User: How does this 88-residue minibinder sit on its target, a tetratricopeptide repeat protein from Microcoleaceae?

Target: MNSERQQAYLNLINQLLNSPSGEEAEVLKTHPELLDDGLVVAMLEEADNLREQGKLNNANRLKDFARLLGKVDGDFLAGITLKAEANRLLKQGIQHHKLSQFREALQSWEQALTIYREIGYRQGEANSLGSLGIAYQSLGQFQKAIEFYEQSLEI

Starting binder: EDEEEDDEDEDSPEKRAQMKKMIYLLRRMIAKNFALLAEALQSSLDDDDPDGDDEDESLDFDLESLLERNAEFLKMIKKYERELEAAA

Folding the sequences together gives this model.
């Protein structure tokens, strides 16, 4: 068990407990790399710790979070994580392109496109296709750039 | 498999047609991005809650990324227009 990862779970749990009711989704979106079954386990373990400390309100609230997350199927949790990763890859490609690292931009935007298609996020798909057009144009592959611009415009 | 080493003709009809098609597509990409921007701004105004703060009404997508793409599209259009003019 990685102690750094366990500490990251606990930090996120504390953020959730300090957040106003109804804003938990925004907190979860800030740490998409932590949204896995390990988080649910960590929440239940921390709830038990809080119960032993007499902090029953926080313990019950955390159990409710874990139960709510447990009712959300794995596809929903994976979708949140994948969307955040694709968004990061889109921004990463922009940085590569600004540095004239066109092949690296291409790789980042191809990965973003694959993820956006997998999760069905049409706006992200269109943005990635437009960015791929830019990358291929920068690499001198003009016919391929045209094809990606056309695909983006069809969405 | 190899390019044919035909650097011969920047003025070929096929190359000019490709540049004109690229300009057309790039203009459409710019227009689409402005329509997306306008739609996002209208949605922000429609969702404006007098009780809420504007930090809750984040534009859901990368506005900066959209503007960066449009800036790149515009730069490319100007490059192609110069090449078409220079070949005349």
């Amino acid at each position: 068990m990685n102690s750094e990862r366990q500490q990251a779970y606990l930090n996120l749990i504390n953020q959730l407990l300090n957040s106003p009711s109804g804003e938990e989704a925004e907190v979860l979106k800030t740490h998409p790399e932590l949204l896995d079954d390990g988080l649910v386990v960590a929440m239940l373990e921390e709830a038990d710790n809080l119960r032993e400390q007499g902090k029953l309100n926080n313990a019950n609230r955390l159990k409710d979070f874990a139960r709510l997350l447990g009712k959300v199927d794995g596809d929903f949790l994976a979708g949140i994580t994948l969307k955040a990763e694709a968004n990061r890859l889109l921004k990463q490609g922009i940085q590569h392109h600004k540095l004239s690292q066109f092949r690296e931009a291409l790789q980042s935007w191809e990965q973003a496109l694959t993820i956006y298609r997998e999760i069905g996020y049409r706006q992200g798909e269109a943005n990635s296709l437009g960015s791929l057009g830019i990358a291929y144009q920068s690499l001198g592959q003009f016919q391929k750039a045209i094809e990606f611009y056309e695909q983006s415009l069809e969405i | 498999e190899d390019e044919e080493e035909d650097d011969e003709d920047e003025d070929s009809p096929e190359k000019r047609a490709q540049m004109k098609k690229m300009i057309y597509l790039l203009r459409r990409m710019i227009a689409k991005n402005f329509a997306l921007l306008a739609e996002a701004l209208q949605s922000s105004l429609d969702d404006d809650d007098p009780d809420g703060d504007d930090e809750d009404e984040s534009l859901d997508f990368d506005l900066e990324s959209l503007l960066e793409r449009n800036a790149e599209f515009l730069k490319m259009i100007k490059k192609y227009e110069r090449e078409l003019e220079a070949a005349a």

Advisor: It lays two helices across a largely helical surface. On the first, Met22, Leu25, Leu26 and Met29 cover a hydrophobic patch formed by target Phe142, Ile146, Tyr149 and Leu153. On the second, Glu72, Phe73 and Met76 gather around target Ile134. Binder Lys21, Asp62 and Glu68 form salt bridges with target Glu150, Lys91 and Lys98, respectively.

All structures and effects on binding here are model predictions, untested by any assay.

User: What happens on changing binder glutamate 72 to isoleucine?

Advisor: Computed binding goes up, and this variant becomes the parent, the design on which further changes are made. Both side chains lie against target His97 and Ile134. Isoleucine probably suits that partly nonpolar spot better than a carboxylate, which is costly to shield from water.

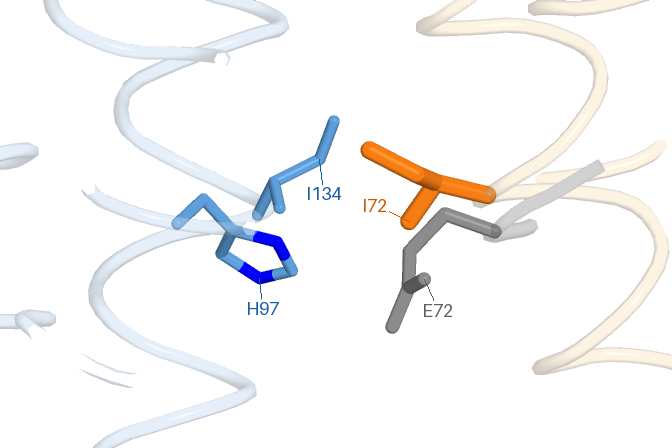
Glutamate 72 to isoleucine beside target His97 and Ile134, with the old side chain gray, the new one orange and target residues blue. In every panel, a dashed line is a polar contact in that particular model; the text goes by what most predictions agree on, which may be fewer bonds.

User: And leucine 36 to valine?

Advisor: Computed binding is essentially unchanged, so the parent stays. Leucine rests on target Gln123, which the shorter valine only grazes, while binder Lys32 picks up contact with target Leu153.

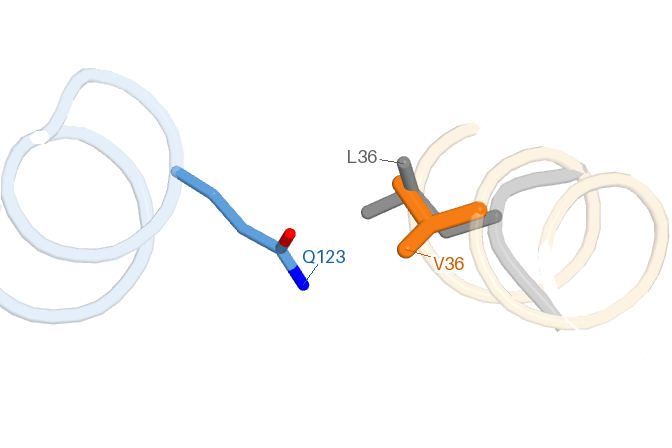
Leucine 36 to valine, with target Gln123.

User: What about arginine 28 to glutamate?

Advisor: This variant underperforms in silico and is dropped. Either residue touches target Leu153, so the contacts don't explain the loss. One possibility is that extra negative charge is unwelcome near an acidic residue such as target Glu150.

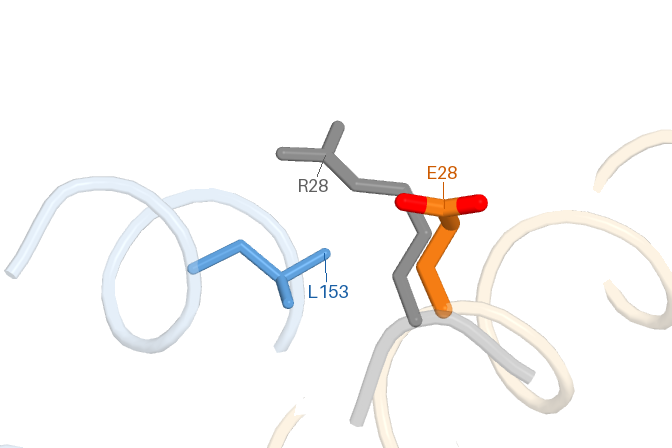
Arginine 28 to glutamate, with target Leu153.

User: How does leucine 36 to methionine fare?

Advisor: It is predicted to be tolerated, without a gain, and Leu36 remains. Methionine meets target Gln123 just as leucine does. Together with the valine result, this suggests an undemanding position.

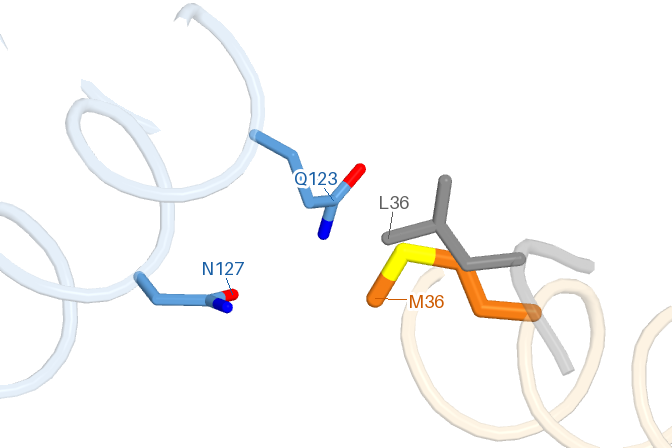
Leucine 36 to methionine, near target Gln123 and Asn127.

User: What of lysine 32 to glutamate with isoleucine 72 to valine?

Advisor: Computed binding goes down sharply, and the parent is kept. In the parent, Lys32 hydrogen-bonds to the backbone of target Ser152, and Ile72 contacts target His97 and Ile134. The variant cannot be placed reliably on the target, so its contacts are unknown. Glutamate cannot donate lysine's hydrogen bond and valine offers less nonpolar surface, so either could contribute.

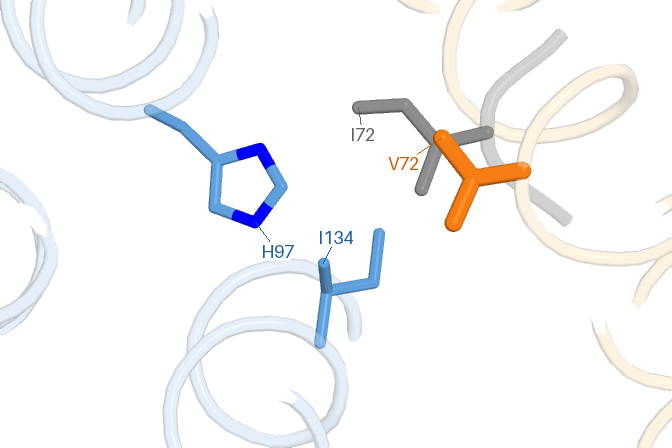
Isoleucine 72 to valine, with target His97 and Ile134.

User: And methionine 29 to leucine with arginine 69 to glutamine?

Advisor: The pair outperforms the parent in silico, and both changes carry forward. Leu29 retains methionine's contacts with target Tyr149 and Leu153, though not Ser152. Arg69 hydrogen-bonds to target Asn127 and leans on it and Ile134, whereas Gln69 hydrogen-bonds to the side chain and backbone of target Asn127 and to Ser131. Glutamine may fit this polar patch more neatly, but neither change is tested alone.

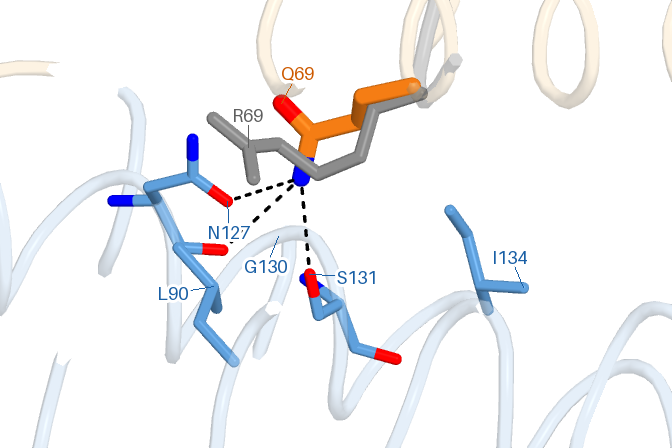
Arginine 69 to glutamine, among target Asn127, Ser131 and Ile134.

User: What comes of leucine 59 to tyrosine, aspartate 60 to tyrosine and isoleucine 72 to threonine?

Advisor: This is expected to be a much weaker binder and is set aside. Loop position 59 has no lasting target contact either way. Tyr60 gives up aspartate's salt bridge to target Lys83, and Thr72 keeps target Ile134 but loses His97. The missing charge pair and the smaller, more polar residue at 72 are both plausible causes.

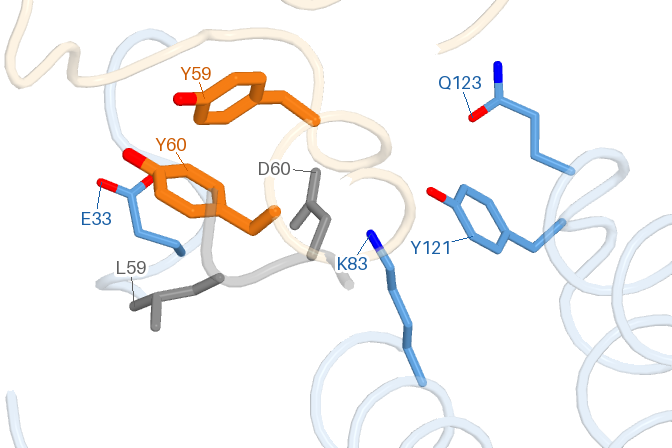
Aspartate 60 to tyrosine and leucine 59 to tyrosine, with target Glu33, Lys83, Tyr121 and Gln123.

User: How about lysine 15 to arginine, aspartate 53 to proline and serine 65 to phenylalanine?

Advisor: Together they are predicted to be advantageous, giving a new parent. Where Ser65 only skims the surface, Phe65 settles against target Leu90, Ile94 and Asn127. Arg15 reaches target Phe142 and Pro53 meets target Glu46, both from positions that have no stable contact beforehand. The binder also shifts, and its Gln69 loses the hydrogen bond to the side chain of target Asn127. Covering nonpolar surface with the ring is an appealing explanation, though its share cannot be separated out.

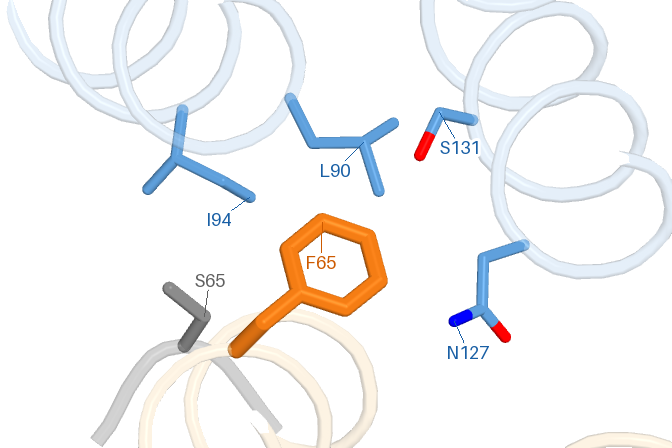
Serine 65 to phenylalanine near target Leu90, Ile94, Asn127 and Ser131, with the old binder overlaid on the new pose.

User: What about leucine 36 to threonine, methionine 76 to leucine and tyrosine 80 to aspartate?

Advisor: Computed binding goes up, and all three join the parent. Thr36 has only a glancing version of leucine's contact with target Gln123. Leu76 takes over methionine's place on target Ile134 and Gln137, and Asp80 preserves the hydrogen bond to target Gln137 without the ring's packing.

The pose moves, bringing binder Gln18, Met19 and Phe61 against target Ile146, Phe142 and Leu90, respectively. The benefit may come from this reseating, since the changed residues gain no partners themselves.

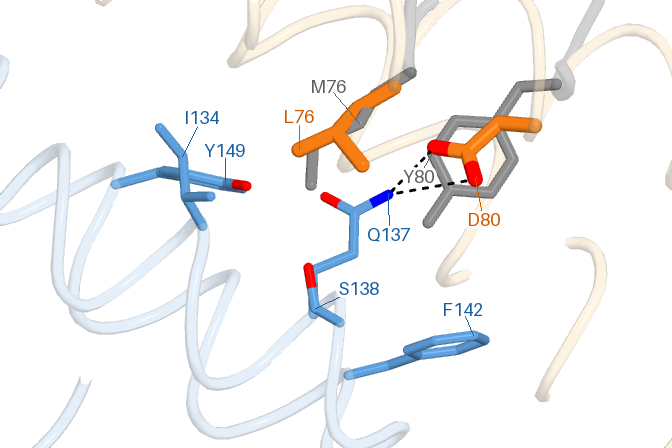
Methionine 76 to leucine and tyrosine 80 to aspartate, around target Ile134, Gln137 and Ser138.

User: And glutamate 68 to glutamine?

Advisor: The variant performs on a par with the parent in silico, and Glu68 stays. The salt bridge to target Lys98 gives way to faint contact with target Ile94 and Lys98. That bridge apparently adds little, as is common for charge pairs exposed to water.

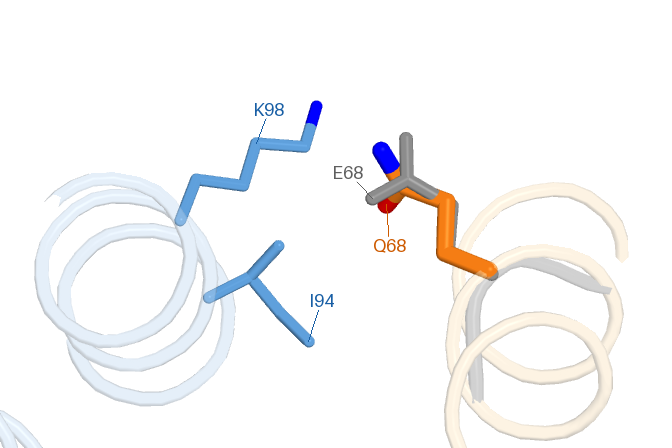
Glutamate 68 to glutamine, with target Ile94 and Lys98.

User: What does phenylalanine 65 to tyrosine do?

Advisor: Computed binding holds about level, so Phe65 is retained. The ring still covers target Leu90, Ile94 and Asn127, and tyrosine adds hydrogen bonds to target Trp109 and Ser131. These may merely repay the cost of taking its hydroxyl out of water.

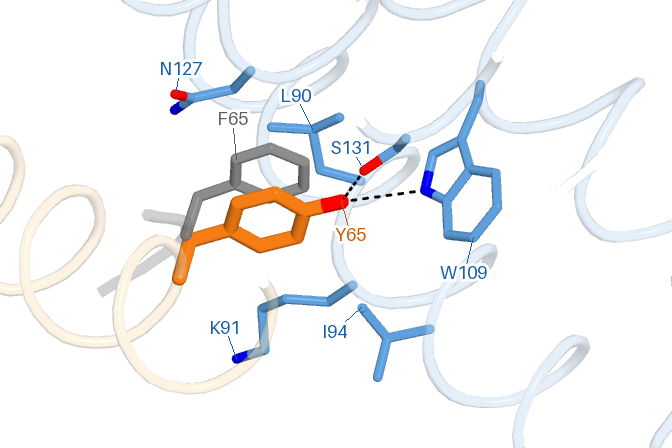
Phenylalanine 65 to tyrosine near target Leu90, Ile94, Trp109, Asn127 and Ser131, with the old binder overlaid on the new pose.

User: How do leucine 29 to phenylalanine, phenylalanine 61 to leucine and isoleucine 72 to methionine fare?

Advisor: The set is predicted to be very damaging and is not adopted. The parent's Leu29 now touches target Tyr149, Ser152 and Leu153, and Phe29 adds Gly130. Its Ile72 now touches only target Ile134, and Met72 adds His97 and Trp109. Binder Gln18 also gains a hydrogen bond to target Gln143. However, Leu61 loses phenylalanine's hold on target Asn87, Leu90 and Lys91. That loss, or crowding at 29 or 72, could outweigh the additions.

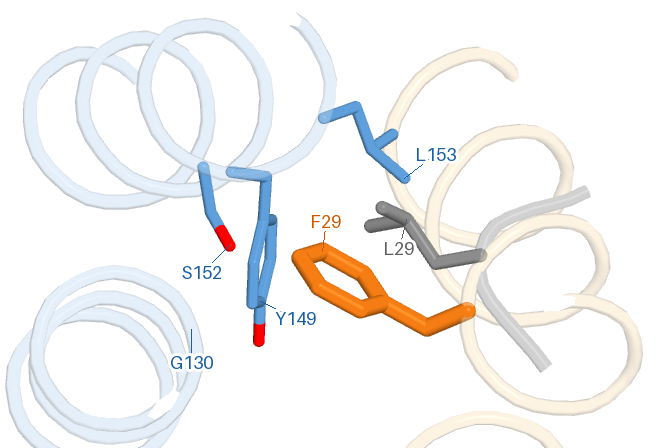
Leucine 29 to phenylalanine near target Gly130, Tyr149, Ser152 and Leu153, with the old binder overlaid on the new pose.

User: And arginine 28 to serine, leucine 29 to tyrosine and leucine 76 to valine?

Advisor: This variant underperforms badly in silico, leaving the parent in place. Ser28 still contacts target Leu153. Tyr29 trades target Tyr149 for Gly130 and hydrogen-bonds to target Ser152 and the Ala126 backbone. Val76 keeps target Ile134 but falls short of Gln137. Both variants with a ring at 29 do poorly, hinting at limited room, though each carries other changes.

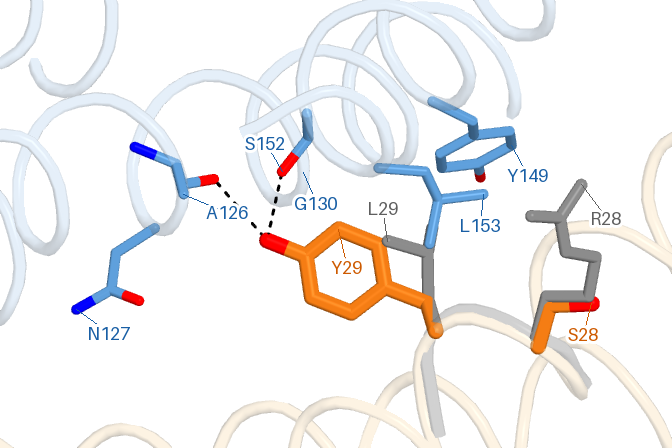
Leucine 29 to tyrosine and arginine 28 to serine, with target Ala126, Gly130, Tyr149, Ser152 and Leu153.

User: What about lysine 21 to arginine?

Advisor: It is expected to bind about as well as the parent, which keeps Lys21. Both residues lie along target Ile146 and pair with target Glu150, so either long, positive side chain seems to serve.

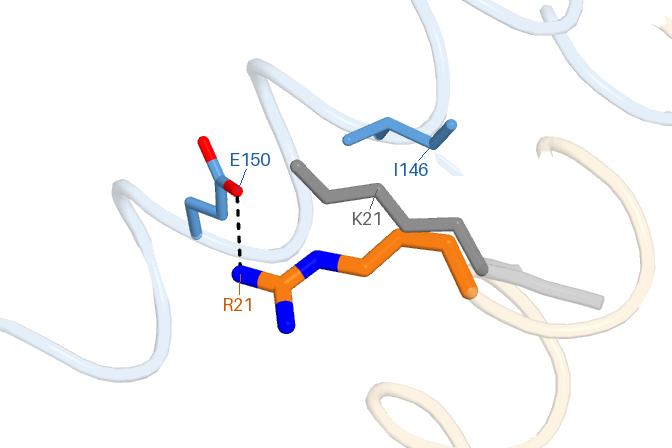
Lysine 21 to arginine, with target Ile146 and Glu150.

User: What follows from methionine 22 to isoleucine, leucine 25 to tryptophan and glutamine 69 to asparagine?

Advisor: Computed binding goes down steeply, and none is kept. Ile22 maintains methionine's contacts with target Gln137, Phe142 and Ile146. Trp25 stays on target Glu150 but leaves Ile146 and Tyr149 for Leu153. The shorter Asn69 still hydrogen-bonds to target Ser131 but misses the Asn127 backbone.

Binder Lys21 also loses its salt bridge, while binder Lys32 and Ser58 gain hydrogen bonds to the target's Leu153 backbone and Lys83, respectively. Tryptophan may be too bulky for leucine's seat, but the blame could be shared.

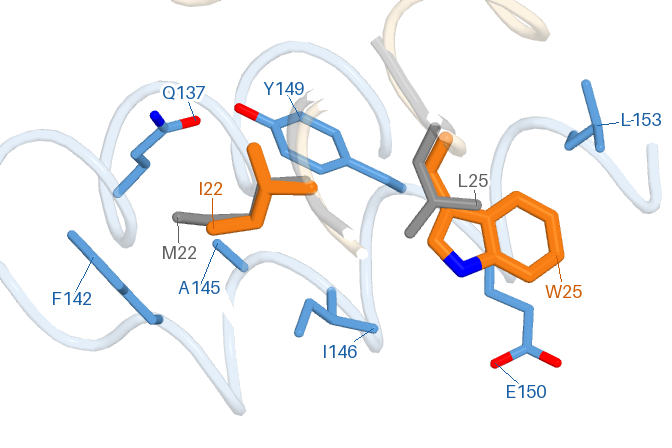
Methionine 22 to isoleucine and leucine 25 to tryptophan, with target Gln137, Phe142, Ile146, Tyr149, Glu150 and Leu153.

User: And glutamine 18 to leucine?

Advisor: The change is predicted to be tolerated, with no advantage, so Gln18 remains. Either residue rests on target Phe142 and Ile146. The pose shifts and binder Ser58 gains a hydrogen bond to target Lys83, but a more hydrophobic residue here brings no evident reward.

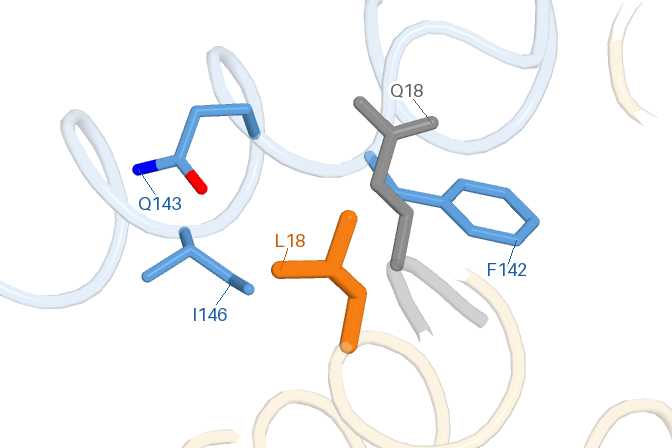
Glutamine 18 to leucine, with target Phe142, Gln143 and Ile146.

User: How about proline 50 to aspartate?

Advisor: Computed binding hardly moves, and the parent stands. Neither residue at this loop position stays in contact with the target, which probably explains the indifference.

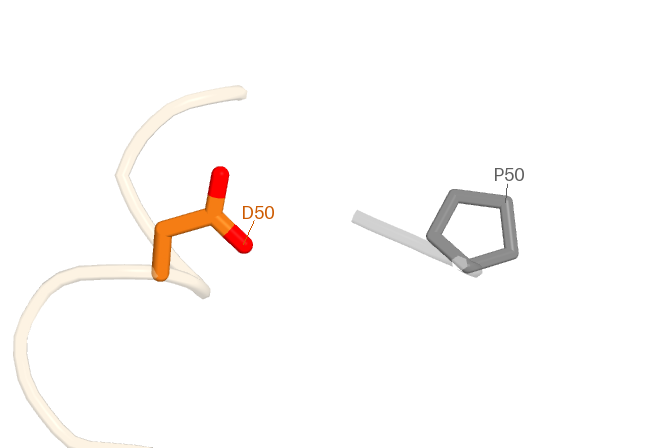
Proline 50 to aspartate, with the old binder overlaid on the new pose and no target residue near enough to draw.

User: Which design comes out best overall?

Advisor: The current parent, which is expected to be a far stronger binder than the starting design and has a confidently predicted interface. It carries Arg15, Leu29, Thr36, Pro53, Phe65, Gln69, Ile72, Leu76 and Asp80.

Final binder: EDEEEDDEDEDSPERRAQMKKMIYLLRRLIAKNFATLAEALQSSLDDDDPDGPDEDESLDFDLEFLLEQNAIFLKLIKKDERELEAAA

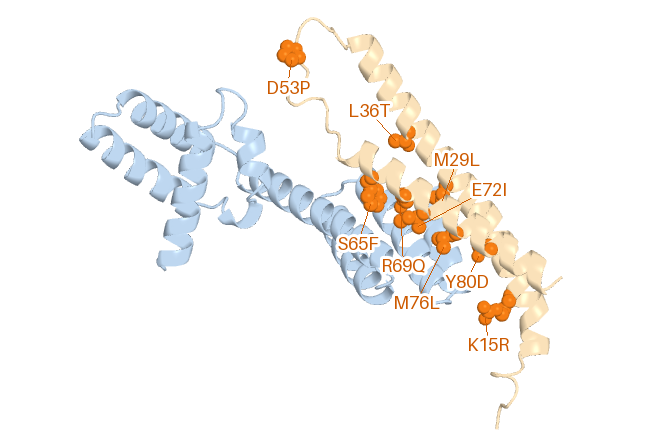
The whole final complex, with the target pale blue, the binder pale orange and side chains that differ from the start as orange spheres.

User: What does this target want from a binder?

Advisor: The predictions favor hydrophobic coverage from both helices. On the first, medium-sized nonpolar residues at 22, 25, 26 and 29 cover target Phe142, Ile146, Tyr149 and Leu153, with binder Arg15, Gln18 and Met19 closing around target Phe142. On the second, aromatic rings at 61 and 65 cover the area around target Leu90, while Ile72, Phe73 and Leu76 surround target Ile134. Isoleucine in place of glutamate at 72 is the only gain traced to a single change.

Among polar contacts, the favored design has glutamine at 69 reaching target Asn127 and Ser131, a hydrogen bond from 80 to target Gln137, and positive residues at 21, 28 and 32 along the target stretch from Glu150 to Leu153. Binder positions 18, 36, 50 and 68 accept the substitutions tried.

The predictions argue against glutamate at 28. Less certainly, since the evidence comes from combined changes, they discourage glutamate at 32, large rings at 25 or 29, smaller residues at 61, 69, 72 or 76, and giving up Asp60. Extra contacts or hydrogen bonds alone do not ensure better computed binding.